The site on the target offers a binder two kinds of surface at once. Helices present greasy side chains next to amides and an acid, while neighboring strands and loops add aromatic rings, a histidine, more acids and exposed backbone. A binder has to cover the greasy patches and still satisfy the polar groups beside them, because a buried polar group left without a partner costs binding energy. The target is a DUF86 domain-containing protein from the Bacteroidota/Chlorobiota group, and the binder is an antibody Fv made of a VH and a VL chain. No laboratory measurements went into what follows: structures and effects on binding alike are computed predictions.

Target sequence: MSKRSDKLLLEDILEAIESILEYTNDITVEEFFTNKKTKDAVVRNFEIIGEAANKLSRELKENNRQVDWQGIIGFRNVIVHDYFGVDYEVVWNIKNNHLPKLKEEIGRLINKY

Starting Fv, VH then VL: VH: QVQLQESGPGLVAPSQSLSITCTVSGFPLTNYIFNWVRQPPGKGLEWLGMISTDGITAYNSALKSRLSISKDNSKSQVFLKMNSLHTDDTARYYCARGLNLAGGYWGQGTTVTVSS VL: DIVLTQSPASLSASVGETVTITCRASGNIDLRLAWYQQKQGKSPQLLVYYASFLMDGVPSRFSGSGSGTQYSLKINSLQPDDFGSYYCQHTYSEPLTFGGGTKLEIK

Residues are numbered sequentially along each chain. In the starting model, VH covered target F84 with I33, M50, S52 and L101, and reached E89 with Y32, R97 and L99. VL set Y49 against V90 and N93, Y50 against N77 and V78, and F53 into a pocket lined by G71, F75, V78, I94 and H98. This design was the first incumbent.

## Step 1: VH Y32→R and VH G98→L

This step paired Y32→R in CDR-H1 with G98→L in CDR-H3. The pair was predicted to reduce binding strongly relative to the incumbent, which stayed in place. Y32 had lain against target F33 and E89, while G98 only skimmed E89. The model gave neither new side chain a reliable position. One plausible reason is that arginine gave up the aromatic surface facing F33, though the bulkier residue at 98 may have contributed.

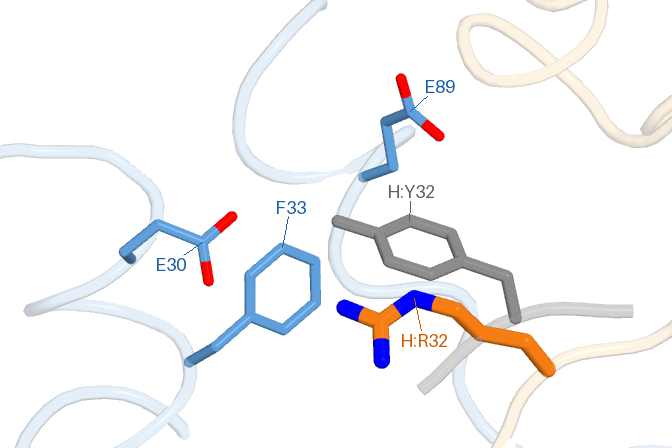
VH Y32→R laid onto the earlier design's pose, with the old side chain in gray, the new one in orange and target residues E30, F33 and E89 in blue. Dashes in these pictures mark polar contacts in a single prediction; only those that persist from model to model count as bonds in the text.

## Step 2: VH R97→G and VH N100→K

Both substitutions, R97→G and N100→K, fell in CDR-H3. The computed annotation for the pair was affinity-reducing, by a wide margin, and the incumbent was kept. R97 had formed a salt bridge with target E89. N100 had used its side chain to hydrogen-bond the backbone of V78 and its own backbone to hydrogen-bond D87. Neither replacement could be placed with confidence, but glycine has no charge to offer E89, which probably accounts for part of the loss.

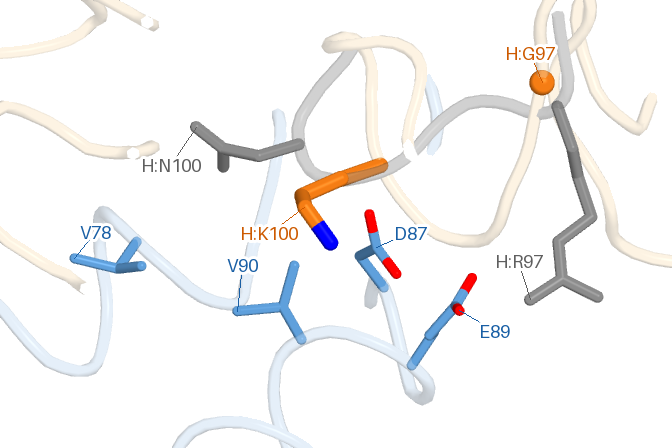
VH R97→G and N100→K laid onto the earlier design's pose, with target residues V78, D87, E89 and V90.

## Step 3: VH Y32→N and VH N100→Y

Here Y32→N in CDR-H1 was combined with N100→Y in CDR-H3. The predicted affinity was a plain decline from the incumbent, which remained the reference. The positions at stake were the aromatic contact with target F33 and E89 and the hydrogen bonds to V78 and D87. The new side chains had no dependable placement. Asparagine is smaller than tyrosine and has no ring, so weaker cover over F33 is a reasonable inference; the share owed to N100→Y is unknown.

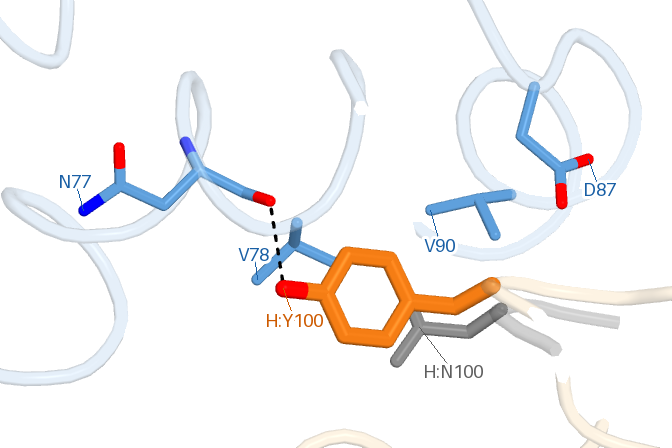
VH N100→Y, with target residues N77, V78, D87 and V90.

## Step 4: VL L31→F and VL Y49→S

In VL, L31→F changed CDR-L1 and Y49→S changed a framework residue that faces the target. Much weaker binding was computed for the pair, and the incumbent was retained. L31 had made only slight contact with target Q70. Y49 had done more, lying against V90 and N93 and hydrogen-bonding N93. Neither variant residue was modelled reliably. Serine is too small to replace the surface of a tyrosine, which may explain much of the drop.

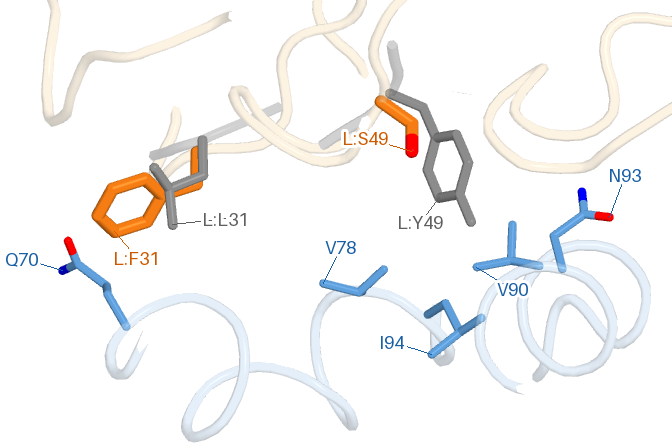
VL L31→F and Y49→S, with target residues Q70, V78, V90, N93 and I94.

## Step 5: VH L101→H and VL F53→H

This step put a histidine in each chain: L101→H in CDR-H3 and F53→H in CDR-L2. The predicted effect on binding, relative to the incumbent, was a large reduction, so neither substitution was adopted. L101 had rested on target H81 and F84, and F53 had filled the pocket formed by G71, F75, V78, I94 and H98. No trustworthy position emerged for either histidine. Histidine is more polar than the residue it replaced at both sites, a likely handicap against such greasy surroundings.

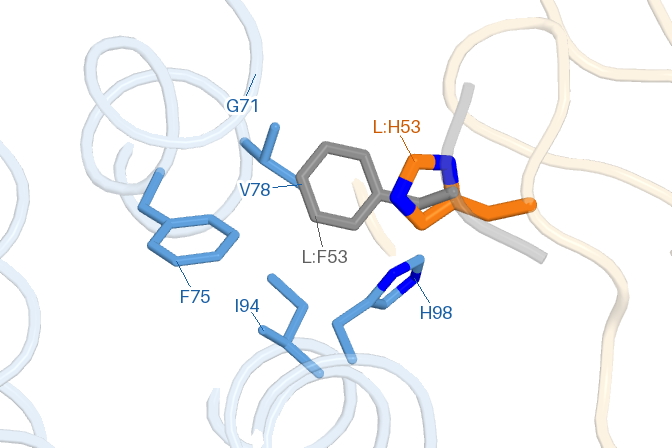
VL F53→H, with target residues G71, F75, V78, I94 and H98.

## Step 6: VH L99→I and VL L31→I

Two leucines became isoleucines, L99→I in CDR-H3 and L31→I in CDR-L1. The pair was annotated as affinity-reducing in the prediction, a plain loss, and the incumbent carried on. L99 had covered target E89 and V90, whereas L31 had just grazed Q70. Leucine and isoleucine match in size and greasiness and differ in shape, so shape is the natural suspect. With neither new side chain confidently placed, the contacts cannot confirm it.

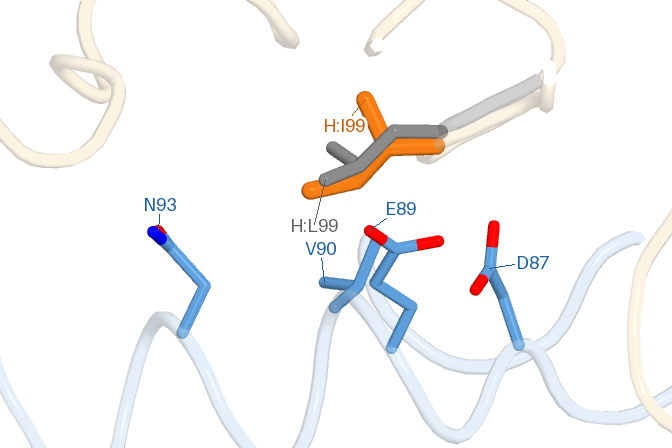
VH L99→I, with target residues D87, E89, V90 and N93.

## Step 7: VH Y32→F and VH L101→Q

Y32→F in CDR-H1 was joined by L101→Q in CDR-H3. Predicted affinity showed a plain decline from the incumbent, which was not replaced. Phenylalanine keeps the ring that faced target F33 and E89 but drops the hydroxyl; glutamine puts a polar amide where leucine had met H81 and F84. The model settled on no firm position for either. The poorer match of an amide to F84 may have hurt, but the two effects cannot be separated.

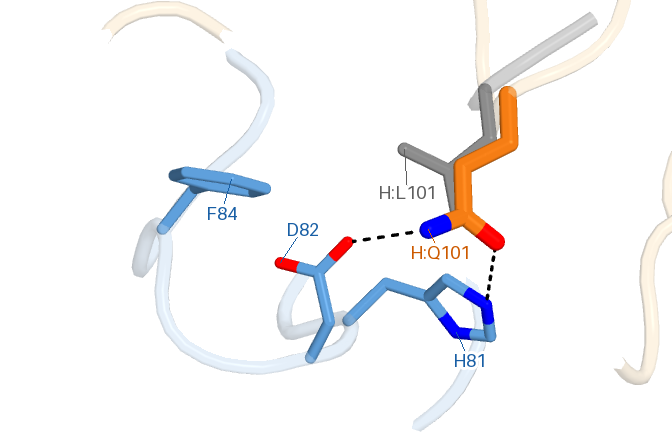
VH L101→Q, with target residues H81, D82 and F84.

## Step 8: VL Y49→I and VL Y50→S

Neighboring VL tyrosines changed together: Y49→I in the framework and Y50→S in CDR-L2. Much weaker binding to the target was computed, and the incumbent held. Y49 had contacted target V90 and N93, including a hydrogen bond to N93, and Y50 had covered N77 and V78. The replacements could not be positioned reliably. Both lack an aromatic ring and a tyrosine's reach, so lost surface is the simplest inference.

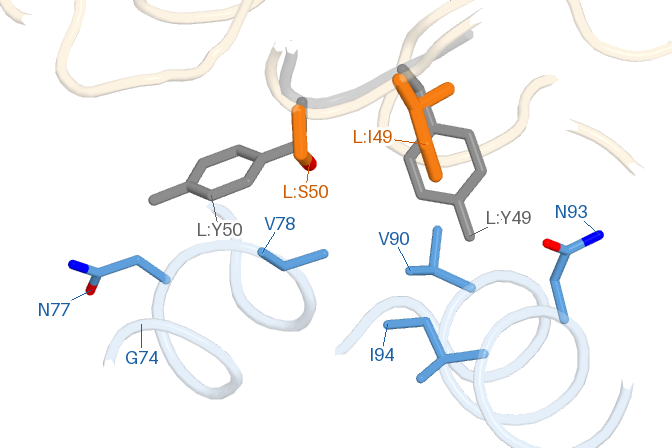
VL Y49→I and Y50→S, with target residues G74, N77, V78, V90, N93 and I94.

## Step 9: VH I33→L and VH N100→S

I33→L in CDR-H1 was paired with N100→S in CDR-H3. Relative to the incumbent, the pair was predicted to improve binding plainly, and both substitutions were carried forward. The contacts do not readily say why. L33 showed no steady contact with the target, where I33 had touched F84. S100 kept the backbone hydrogen bond to D87 but lost the side-chain bond to the backbone of V78. Elsewhere, the backbone of VL G66 gained a hydrogen bond to Q70.

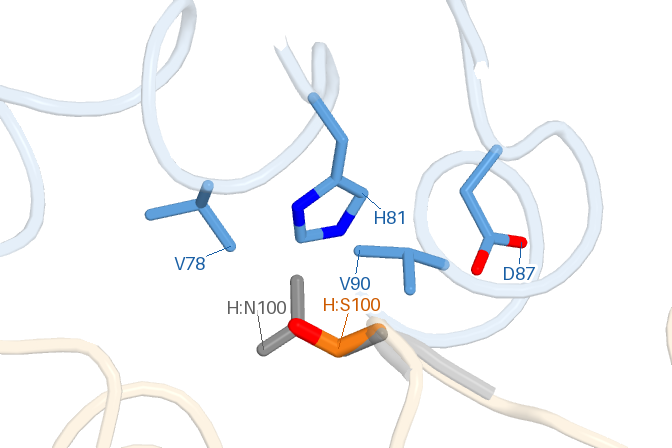
VH N100→S, with target residues V78, H81, D87 and V90.

## Step 10: VH L101→S and VL D56→A

L101→S in CDR-H3 was combined with D56→A in CDR-L2. The predicted annotation was affinity-neutral, and the incumbent from step 9 stayed. S101 exchanged the leucine's contacts with target H81 and F84 for a hydrogen bond to H81, while A56 kept only a trace of the earlier contact with N97. VL R32 gained hydrogen bonds to the backbones of N77 and V80, and these may have offset the lost surface.

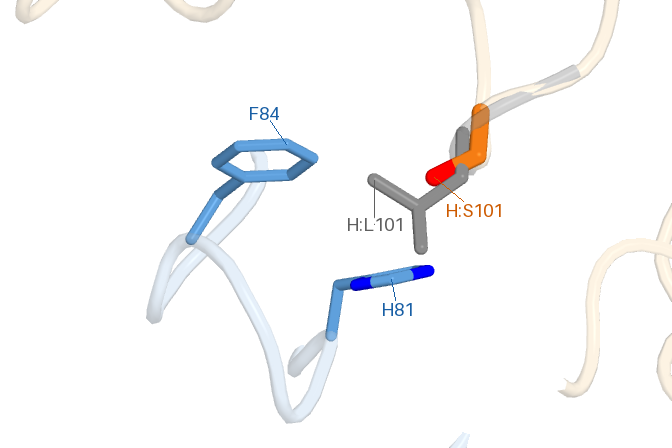
VH L101→S, with target residues H81 and F84.

## Step 11: VH L99→Y

A single substitution was made, L99→Y in CDR-H3. Predicted affinity showed a large improvement over the incumbent, and Y99 was carried forward. Tyrosine kept the contacts with target E89 and V90 and added a hydrogen bond to N93. Around it, the S100 side chain now bonded the backbone of V78, VL R32 settled on N77, and VL Y50 reached G74. VL Y49 gave up its contacts with N93. The likely advantage is a side chain that covers greasy surface and also satisfies an amide.

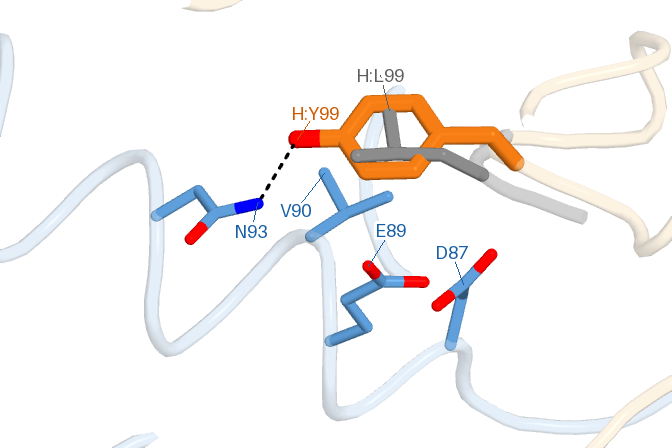
VH L99→Y, with target residues D87, E89, V90 and N93.

## Step 12: VL D56→A

D56→A in CDR-L2 was now tested by itself. Essentially unaltered binding was computed, and the incumbent kept D56. The aspartate had been hydrogen-bonding target N97, and alanine left only a marginal contact there. That bond therefore appears to contribute little to predicted affinity, perhaps because this polar group can be satisfied by water.

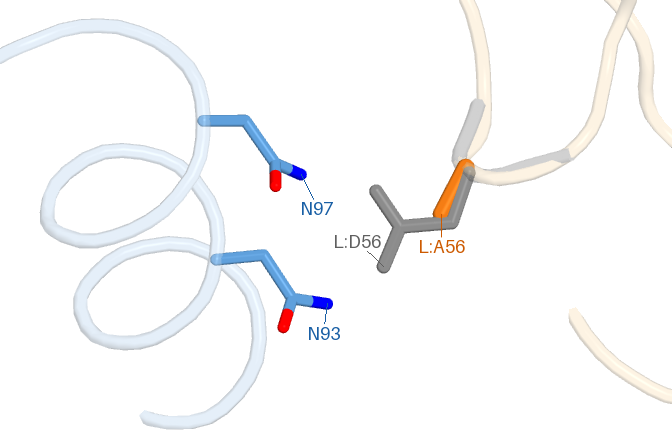
VL D56→A, with target residues N93 and N97.

## Step 13: VL S52→N and VL D56→N

Two asparagines entered CDR-L2, through S52→N and D56→N. The pair was predicted to improve binding plainly over the incumbent, and both were carried forward. N52 preserved the hydrogen bond to target D68, and N56 preserved the one to N97. The visible gain lay next door, where VL Y50 acquired a hydrogen bond to N77. That extra bond may explain the improvement, though which asparagine brought it about is unresolved.

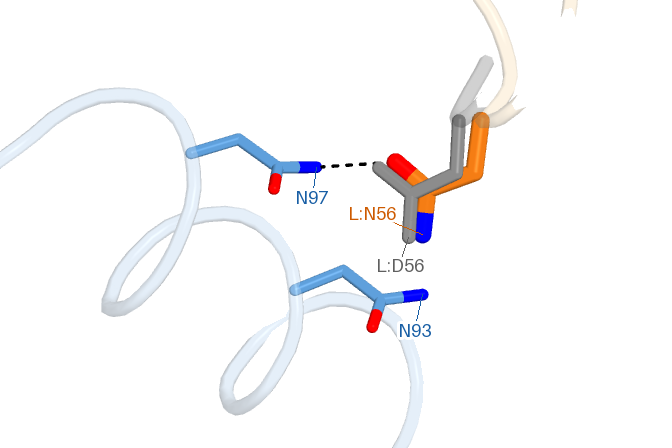
VL D56→N, with target residues N93 and N97.

## Step 14: VH L33→I and VH Y99→R

L33→I in CDR-H1 reversed an earlier change, and Y99→R altered CDR-H3. The annotation was strongly affinity-reducing in the prediction, and the incumbent stayed. R99 still covered target E89 and V90 and formed a salt bridge with E89, but the hydrogen bond to N93 was gone. I33 lost its steady contact with F84. Hydrogen bonds from VH Y105 to E89 and from VL Y50 to N77 also vanished, despite new VL contacts from Y49 to V90 and N56 to N93. R97 already supplies a positive charge to E89, so a second one probably added little.

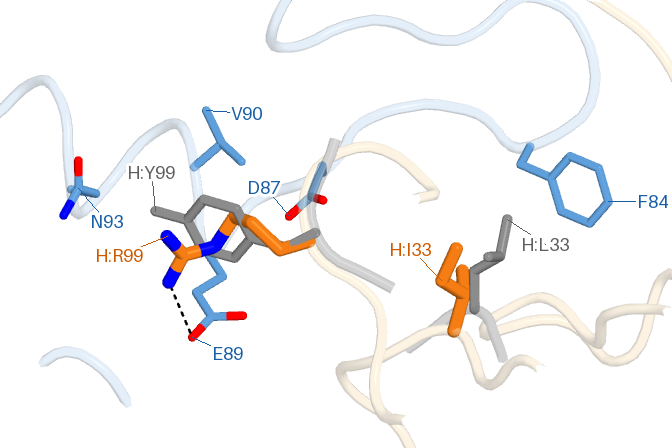
VH L33→I and Y99→R, with target residues F84, D87, E89, V90 and N93.

## Step 15: VH S100→G and VL N56→D

S100→G in CDR-H3 came with N56→D in CDR-L2. Predicted affinity was a plain decline from the incumbent, which was left unchanged. G100 kept the backbone hydrogen bond to target D87, but without a side chain it could not bond the backbone of V78. D56 still bonded N97, while VL Y50 lost its bond to N77. The missing hydrogen bonds are the probable cause, with the blame shared between two substitutions.

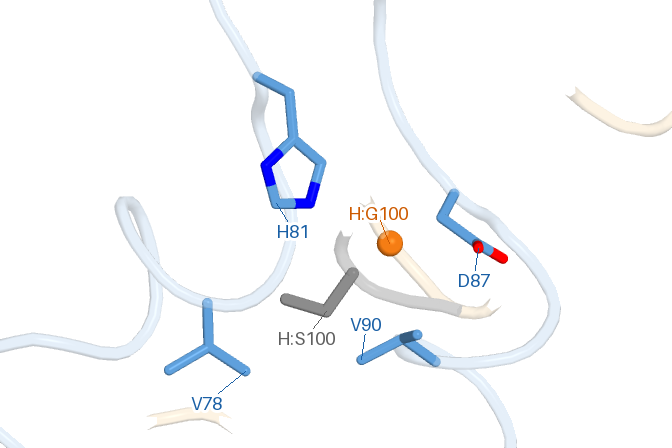
VH S100→G, with target residues V78, H81, D87 and V90.

## Step 16: VH R97→K and VL F53→E

R97→K in CDR-H3 was paired with F53→E in CDR-L2. Plainly weaker binding was computed, and neither substitution was kept. K97 retained the salt bridge to target E89. E53 held on to H98, with a hydrogen bond, but abandoned G71, F75, V78 and I94. VH Y105 and VL Y50 lost their hydrogen bonds to E89 and N77, and VL L31 came away from Q70, although Y49 gained V90. A charged side chain in a greasy pocket is the likeliest culprit.

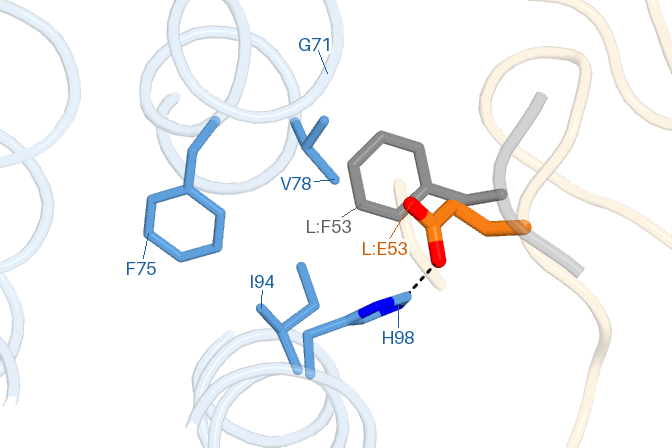
VL F53→E, with target residues G71, F75, V78, I94 and H98.

## The best design and what this site wants

The best design was the one reached at step 13, carrying I33→L, L99→Y and N100→S in VH and S52→N and D56→N in VL. It was predicted to bind far better than the starting Fv.

Final Fv, VH then VL: VH: QVQLQESGPGLVAPSQSLSITCTVSGFPLTNYLFNWVRQPPGKGLEWLGMISTDGITAYNSALKSRLSISKDNSKSQVFLKMNSLHTDDTARYYCARGYSLAGGYWGQGTTVTVSS VL: DIVLTQSPASLSASVGETVTITCRASGNIDLRLAWYQQKQGKSPQLLVYYANFLMNGVPSRFSGSGSGTQYSLKINSLQPDDFGSYYCQHTYSEPLTFGGGTKLEIK

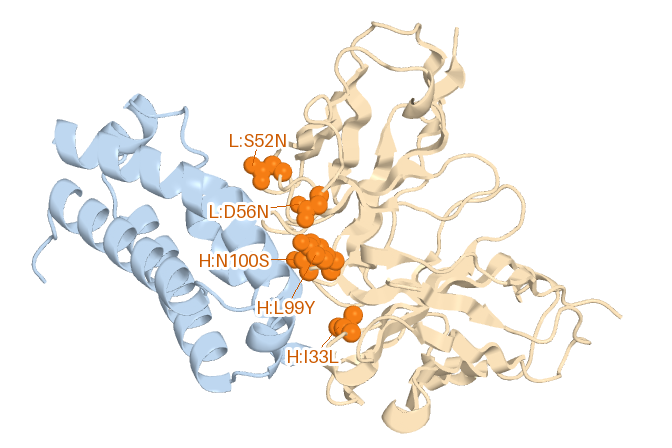
The whole final complex, with the target in pale blue, the binder in pale orange and the side chains that differ from the start as orange spheres.

The clearest lesson concerns VH 99, beside target E89, V90 and N93. The predictions favor tyrosine there, since L99→Y alone gave a large gain; isoleucine and arginine each appeared in losing pairs, arginine even with a salt bridge to E89. At VH 100 they favor a small polar side chain that can reach the backbone of V78: serine was in a winning pair, while lysine, tyrosine and glycine were in losing ones.

VL 53 seems to need a greasy aromatic for its pocket, as histidine and glutamate both came with losses. Tyrosine looks worth keeping at VL 49 and 50, and at VH 32 against F33, where arginine, asparagine and phenylalanine all accompanied declines. VH 97 should carry a positive charge for E89; lysine kept that bridge, but its own effect was never isolated. These readings rest on paired substitutions and stay tentative.

Some positions look more forgiving. VL 56 tolerated alanine, and asparagine helped only in company with N52. VH 101 accepted serine in a neutral pair, yet histidine and glutamine there came with losses. Leucine or isoleucine at VH 33 remains undecided. Overall, the predictions favor keeping aromatic cover over the greasy patches, matching the amides and exposed backbone with well-placed polar groups, and avoiding charge in the VL 53 pocket or a second positive charge at VH 99.